# Mutating a nanobody against Rhodococcus rhodanese

The target is rhodanese from Rhodococcus: MSSELISPSEAVAGEATLVDVRSAPSRIEFGTLAGAIVVDKGDVAIEFGADNRDRSERIVVFCGSVEGSGPVVEKLKELGYTNVSHVDGGFPALRDDGLPIQGV

The starting nanobody, numbered sequentially along its chain, is: EVQLVESGGGLVKPGGSLRLSCAASGFTIGTRIMAWFRQAPGKEREFVSKIYPNGNTEYADSVKGRFTISRDNAKNSLYLQMNSLRAEDTAVYYCARQLSLIPPNDHIWGQGTLVTVSS

Predicted complex (target, then binder):
């Protein structure tokens, strides 16, 4: 289902857990999206794997332009999440859309 | 079901302190922008403070230096420490979960807790 890749406006049109999986240097240099949690790519199973976490939760993942958030979307699907997408153009597109950016 | 339940309001003399609590259920408080608003009689509901998932905070100018927002993720609870209270702080205080990043920022609201600052 190609619904996995969505625009910045679609990402924030409704409620979601917004997940920043960029490296720490990238977040320090460019800031973070206000309202996002930060999850290192290696910690996805720890952060989302608890049995009692709602697998219908809407999760929107984003990374930088070079690193696809695709592997994280696939990992979340393997964990049983049914409403997972990632952002076309990543963090730069979210920033260029005028969404609120904060320093780390 | 998402619920926000405020407590800790009451009558306090000017210069006093109160701590408001908000117990959240139905979601993980640390994944959302959480806020306090207040509504004085005859006035519109106004922003007081918010806390972001990353821990950053914002305050209305009228409360800076006197109020402190915080949360306890283990207890899934939001707090507002109010010091140096003034008569103009009298209002119903609402716990809120912000629903969007782009204005208008709709919220899910608690029922409110009354704070009265009077001699």

None of these binders has been made or tested; their structures and binding effects are all predictions.

1. The first trial applies R32→K and N56→I to the starting design, the initial running best, and gives a weaker predicted binder. In the binder's CDR1, R32 hydrogen-bonds to target T17 and the backbone of target A16, while N56 in CDR2 rests against target Q102 and hydrogen-bonds to it. The variant cannot be placed reliably on the target, but lysine offers fewer hydrogen-bonding geometries than arginine and an isoleucine side chain offers none, so either mutation could be responsible.

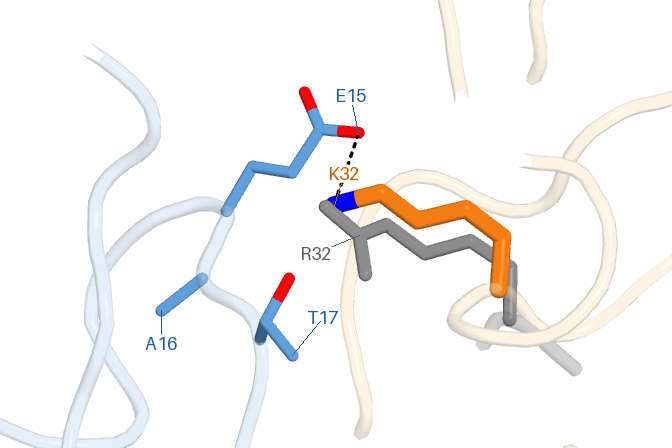
R32→K near target E15, A16 and T17, with the old side chain gray, the new one orange and target residues blue. Throughout, dashed lines are the polar contacts of just the one model drawn; only those that persist from model to model count as bonds in the text.

2. R32→S with N54→H leaves the binder's predicted hold on the target much looser. Serine is probably too short to reach target A16 and T17, and histidine may not reproduce the hydrogen bond from binder N54 to target Q102. No dependable structure emerges to distinguish these explanations.

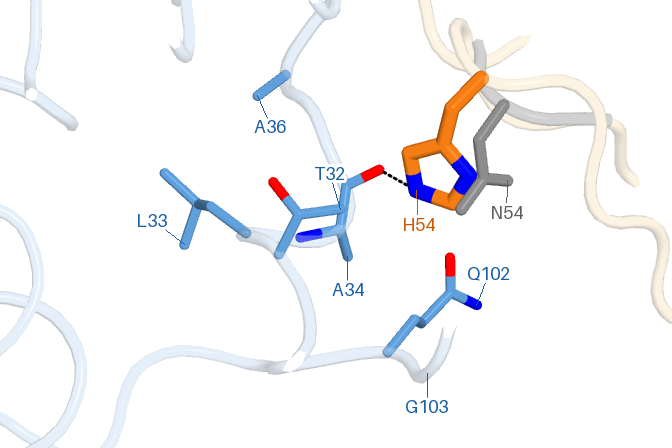
N54→H beside target T32, A34, Q102 and G103.

3. With Y52→R and N56→D, the binder is expected to bind far less tightly. The ring of binder Y52 lies against target A34 and Q102, and binder N56 also engages that glutamine. The new contacts are uncertain, but two charged side chains may be costly to strip of water against this uncharged patch.

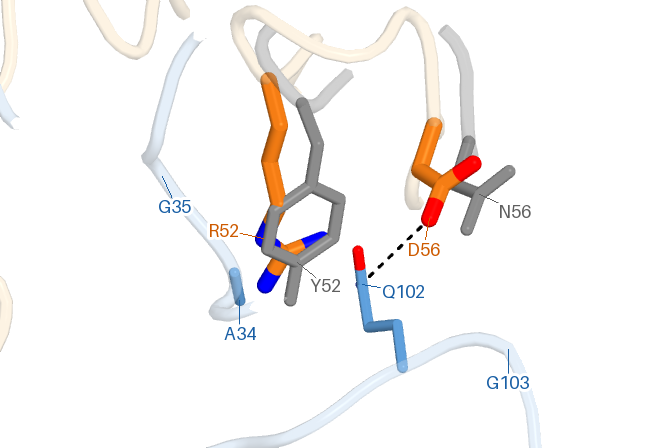
Y52→R and N56→D with target A34, G35, Q102 and G103.

4. When I33→T is modeled, the complex is destabilized. Binder I33, in CDR1, covers target G35, where the lack of a side chain allows a close approach to the backbone. Threonine's position is unresolved, but being smaller and more polar, it probably covers this spot less well.

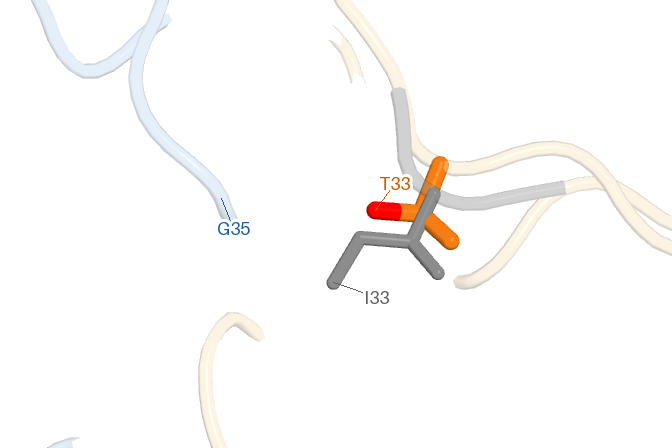
I33→T next to target G35.

5. For T31→D, the prediction is that binding is roughly flat. Binder T31 touches target I37; aspartate keeps that contact, reaches target T17 and forms a salt bridge with target R53. It also approaches the negative charge of target E57, so attraction and repulsion may cancel. The mutation is not carried forward from this trial.

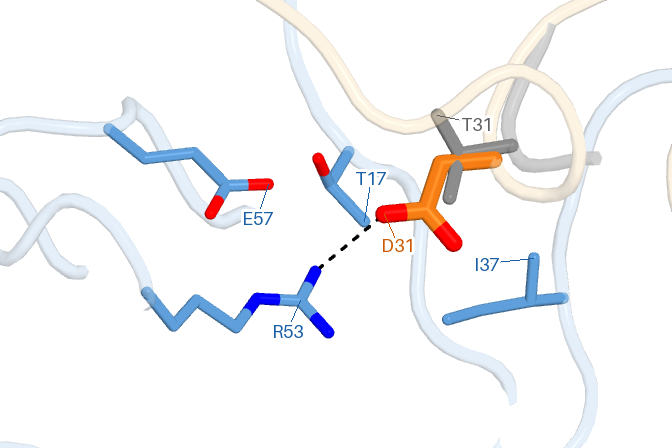
T31→D among target T17, I37, R53 and E57.

6. As a variant of the running best, Y52→R with L99→S is predicted to be a much weaker binder. It gives up both the ring that meets target A34 and Q102 and the CDR3 leucine that leans on target E15. Lost packing at either site is a plausible cause, although the variant's binding geometry is unclear.

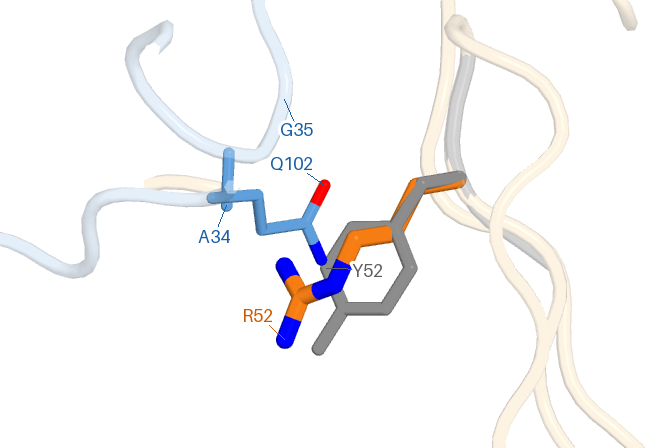
Y52→R overlaid on the earlier design's pose, with target A34, G35 and Q102.

7. P53→N leaves the computed grip on the target far looser. Binder P53 fits against target G35, A36 and I37, where a loop runs into a strand. Proline supplies a nonpolar ring and restricts the backbone, so asparagine may sacrifice both the fit and the shape of CDR2. There is no trustworthy model of the new complex to confirm this.

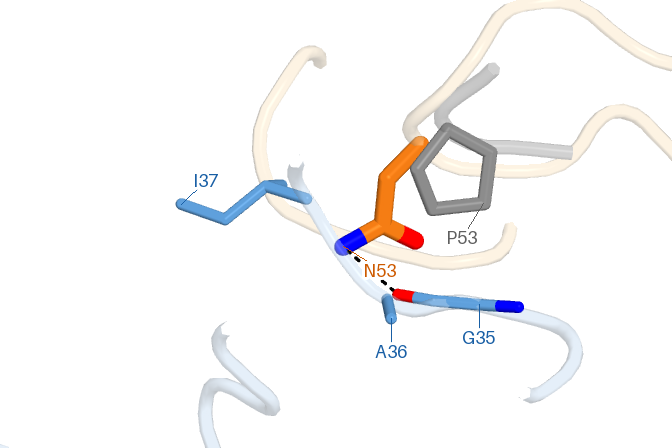
P53→N beside target G35, A36 and I37.

8. With L101→K, much less tight binding is expected. Binder L101, in CDR3, nestles against the nonpolar target residues L33 and P100. Where lysine would settle is uncertain, but burying its charge on such a surface is likely to be unfavorable.

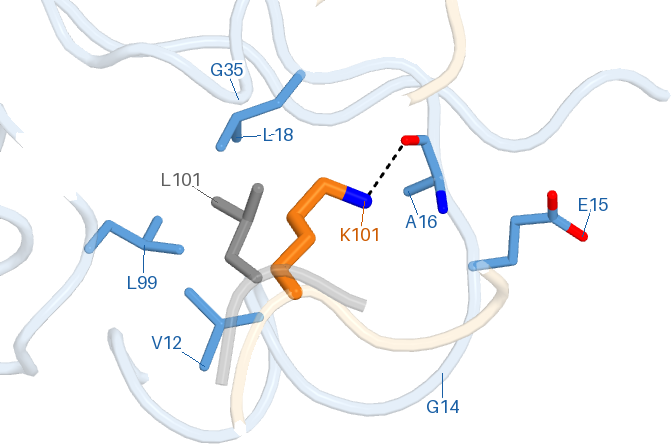
L101→K with target residues including V12, E15, L18 and L99.

9. Modeling R32→K together with I102→Y strongly destabilizes the complex and leaves its arrangement in doubt. The hydrogen bonds to target A16 and T17 are again at risk, and a bulky ring replaces the isoleucine that contacts target L99. The loss exceeds that in trial 1, hinting that tyrosine fits poorly, though neither trial isolates a mutation.

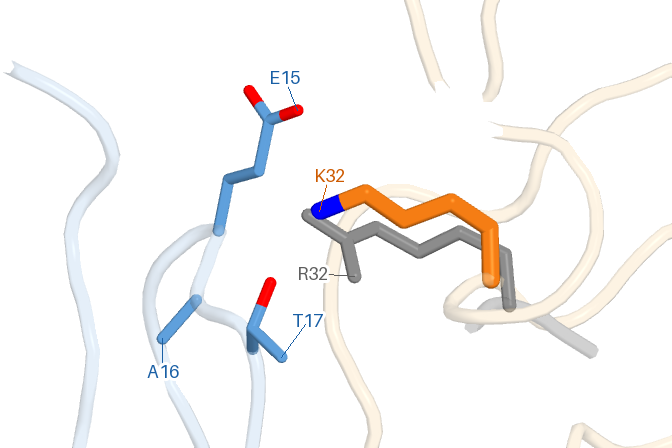
R32→K alongside target E15, A16 and T17.

10. The prediction for R97→S with L101→F is that binding is sharply down. Serine cannot replace the salt bridge between binder R97 and target E15. Phenylalanine keeps binder position 101 nonpolar but may be too large for the space beside target L33 and P100. The new contacts are unknown, and the two effects cannot be separated.

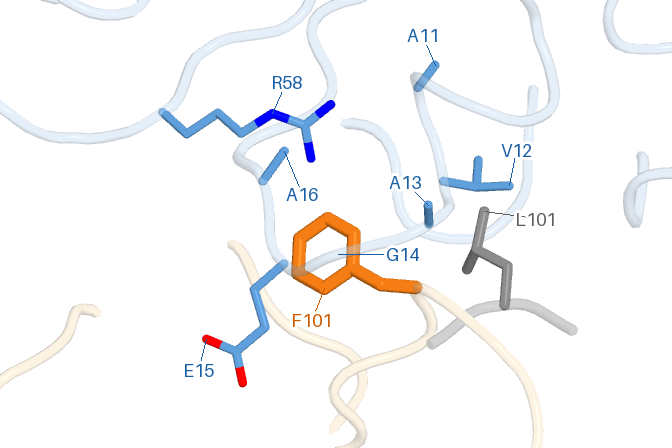
L101→F superimposed on the earlier design's pose, near target V12, E15, A16 and R58.

11. The variant carrying P53→H and I108→H is predicted to be a far weaker binder, with no well-defined placement. Binder I108 has no consistent contact with the target, whereas binder P53 meets target G35, A36 and I37. Given trial 7, losing the proline is the likelier cause, although an indirect effect on CDR3 remains possible.

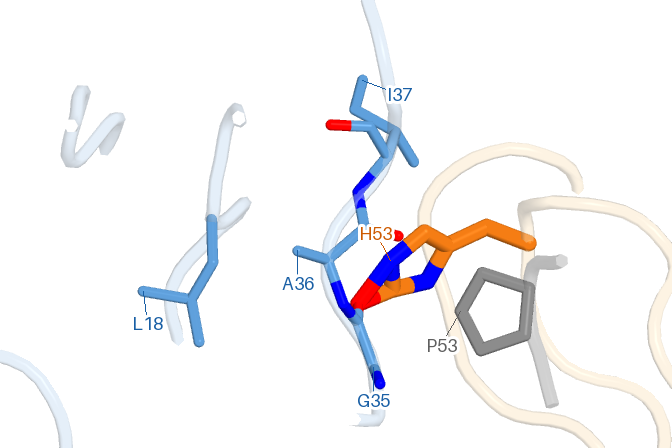
P53→H with target L18, G35, A36 and I37.

12. R32→N and Y52→S leave the modeled hold much looser than that of the running best. Both shorten a contacting side chain: asparagine may fall short of target A16 and T17, and serine cannot cover target A34 and Q102 as a ring does. This reading rests on the old contacts, since the new ones cannot be assigned.

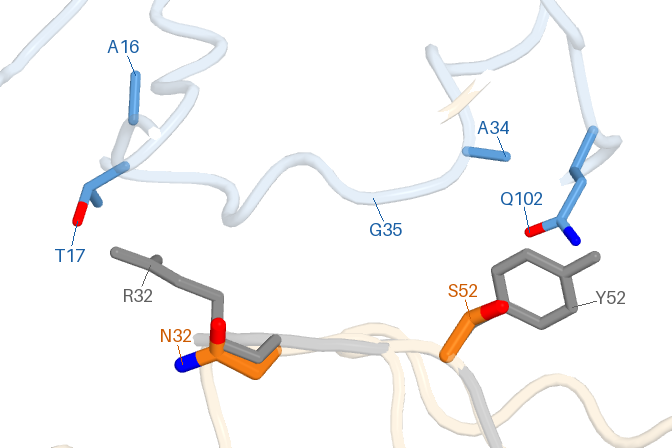
Y52→S and R32→N laid onto the earlier design's pose, with target A16, T17, A34, G35 and Q102.

13. With Y52→F and P53→G, the binder is expected to bind less tightly. Phenylalanine touches target A34 and G35 but no longer Q102, and glycine only grazes target G35 and I37. Binder R32 gains packing and a salt bridge with target E15 but loses its bond to the target A16 backbone. Binder N54 now meets target G35, while binder T31 and I33 part from target I37 and G35, respectively. The original pair thus appears to help seat CDR1 as well as CDR2.

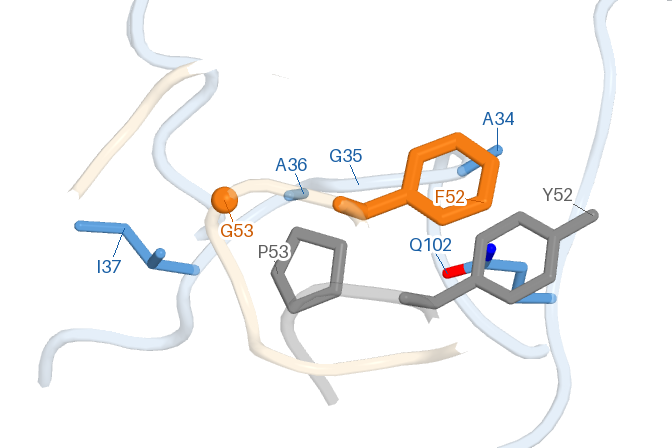
Y52→F and P53→G near target A34, G35, A36, I37 and Q102.

14. When T31→S and I33→N are modeled, the complex is greatly destabilized and has no reliable geometry. Both mutations remove nonpolar surface, the first from the contact with target I37 and the second from that with target G35. The result agrees with trial 4 in suggesting that binder position 33 tolerates polarity poorly, though the serine may contribute.

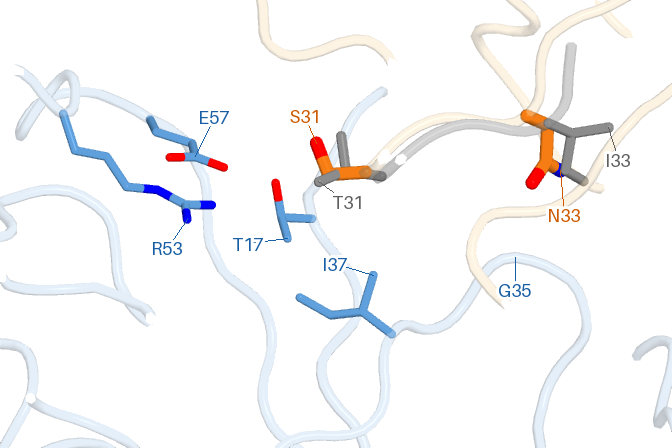
T31→S and I33→N with target T17, G35, I37, R53 and E57.

15. For T28→V with I102→L, predicted binding is up, and this variant becomes the running best. Binder T28 makes no lasting contact, but valine lies against target R53, whose long side chain offers nonpolar surface as well as charge. Leucine at binder position 102 keeps the contact with target L99 and also reaches target P100. Either gain in packing could account for the improvement.

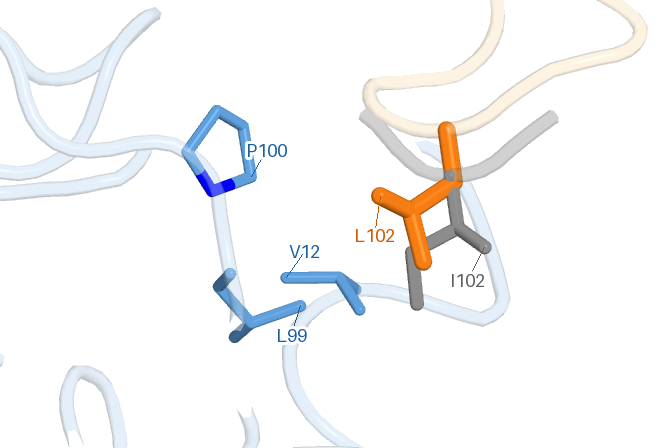
I102→L beside target V12, L99 and P100.

16. Adding Y52→R and L101→Q to the running best gives a much weaker predicted binder. In the running best, binder L101 sits among target V12, L33, A34 and P100, a nonpolar cluster that probably suits glutamine poorly. Arginine also displaces the ring on target A34 and Q102. The variant's contacts are unresolved, and either mutation could explain the loss.

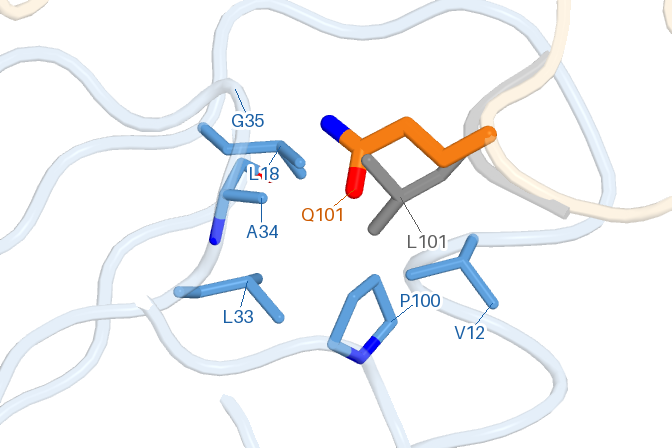
L101→Q overlaid on the earlier design's pose, near target V12, L33, A34 and P100.

17. N54→I leaves the predicted hold far tighter and joins the running best. Asparagine hydrogen-bonds to target Q102; isoleucine instead presses against both target T32 and Q102. Nearby, binder N56 exchanges its own hydrogen bond to target Q102 for packing on that residue and a bond to the backbone of target G103. Surface hydrogen bonds compete with water, so the added packing, perhaps helped by this rearrangement, seems worth more than the bonds given up.

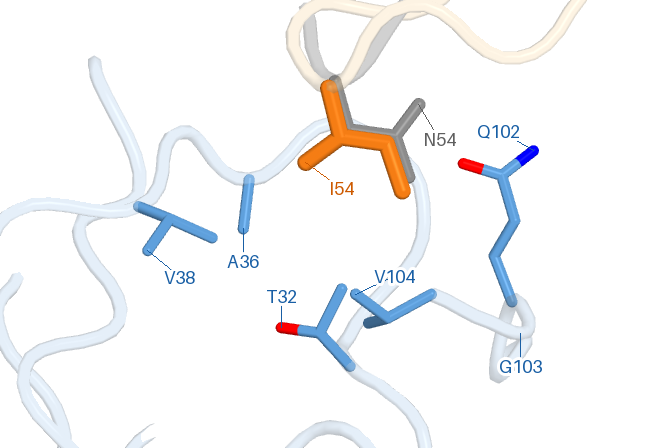
N54→I among target T32, A36, V38, Q102, G103 and V104.

18. With T31→D and L99→K, the binder is expected to bind more tightly, and both mutations are kept. Aspartate retains the contact that threonine makes with target T17 in this background and adds a salt bridge to target R53, despite lying near the like charges of target E47 and E57. Lysine rests on target E15 as leucine does, with no salt bridge seen, while binder R32 loses a salt bridge to that glutamate present in the preceding design. The contacts do not fully explain the gain. Since T31→D alone changes little in trial 5, general attraction between lysine and target E15 may help, or the aspartate may suit the altered background better.

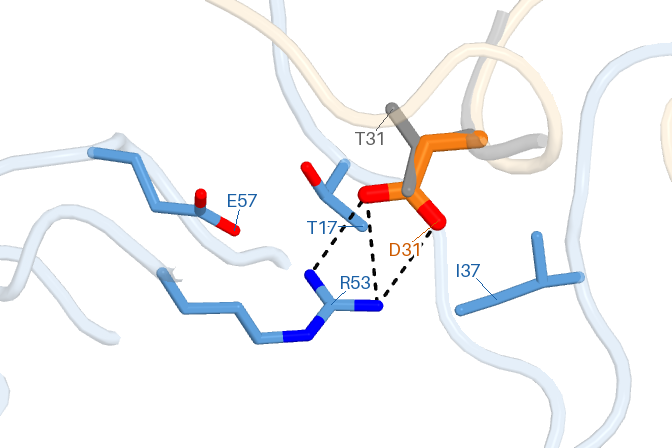
T31→D near target T17, I37, R53 and E57.

The best design overall carries T28→V, T31→D, N54→I, L99→K and I102→L. Its interface is modeled with confidence, and it is predicted to bind far better than the starting nanobody.

Its sequence is: EVQLVESGGGLVKPGGSLRLSCAASGFVIGDRIMAWFRQAPGKEREFVSKIYPIGNTEYADSVKGRFTISRDNAKNSLYLQMNSLRAEDTAVYYCARQKSLLPPNDHIWGQGTLVTVSS

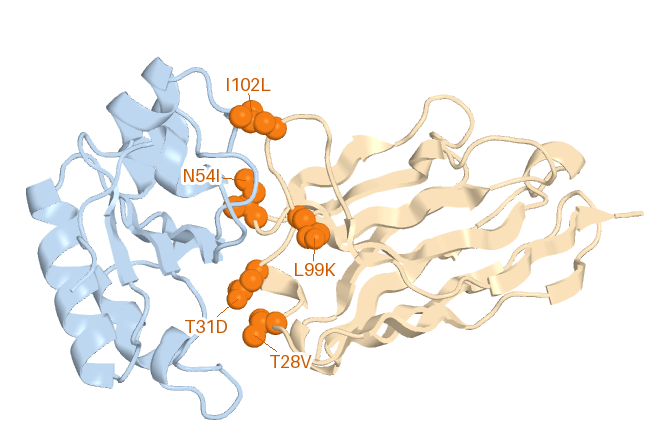
The whole final complex, with the target pale blue, the binder pale orange and side chains that differ from the start shown as orange spheres.

The predictions favor a binder that lays well-fitted, largely nonpolar side chains over the target's loops. Binder I33, Y52 and P53 cover target A34 to I37, binder L101 occupies the cluster of target V12, L33, A34 and P100, and binder L102 meets target L99. Isoleucine at binder position 54, against target T32 and Q102, gives the clearest gain from a single mutation.

Around this core, the favored design keeps binder R32 for hydrogen bonds to target A16 and T17, N56 for the backbone of target G103, and R97 for a salt bridge with target E15. It also sets binder V28 and D31 against target R53, and binder K99 against target E15. Support for these choices, as for Y52 and L102, comes only from paired mutations.

The predictions argue most directly against a polar residue at binder position 33, the loss of proline at 53 and a positive charge at 101. Less directly, they discourage replacing binder R32 or Y52, since every variant that does so is predicted to bind more weakly.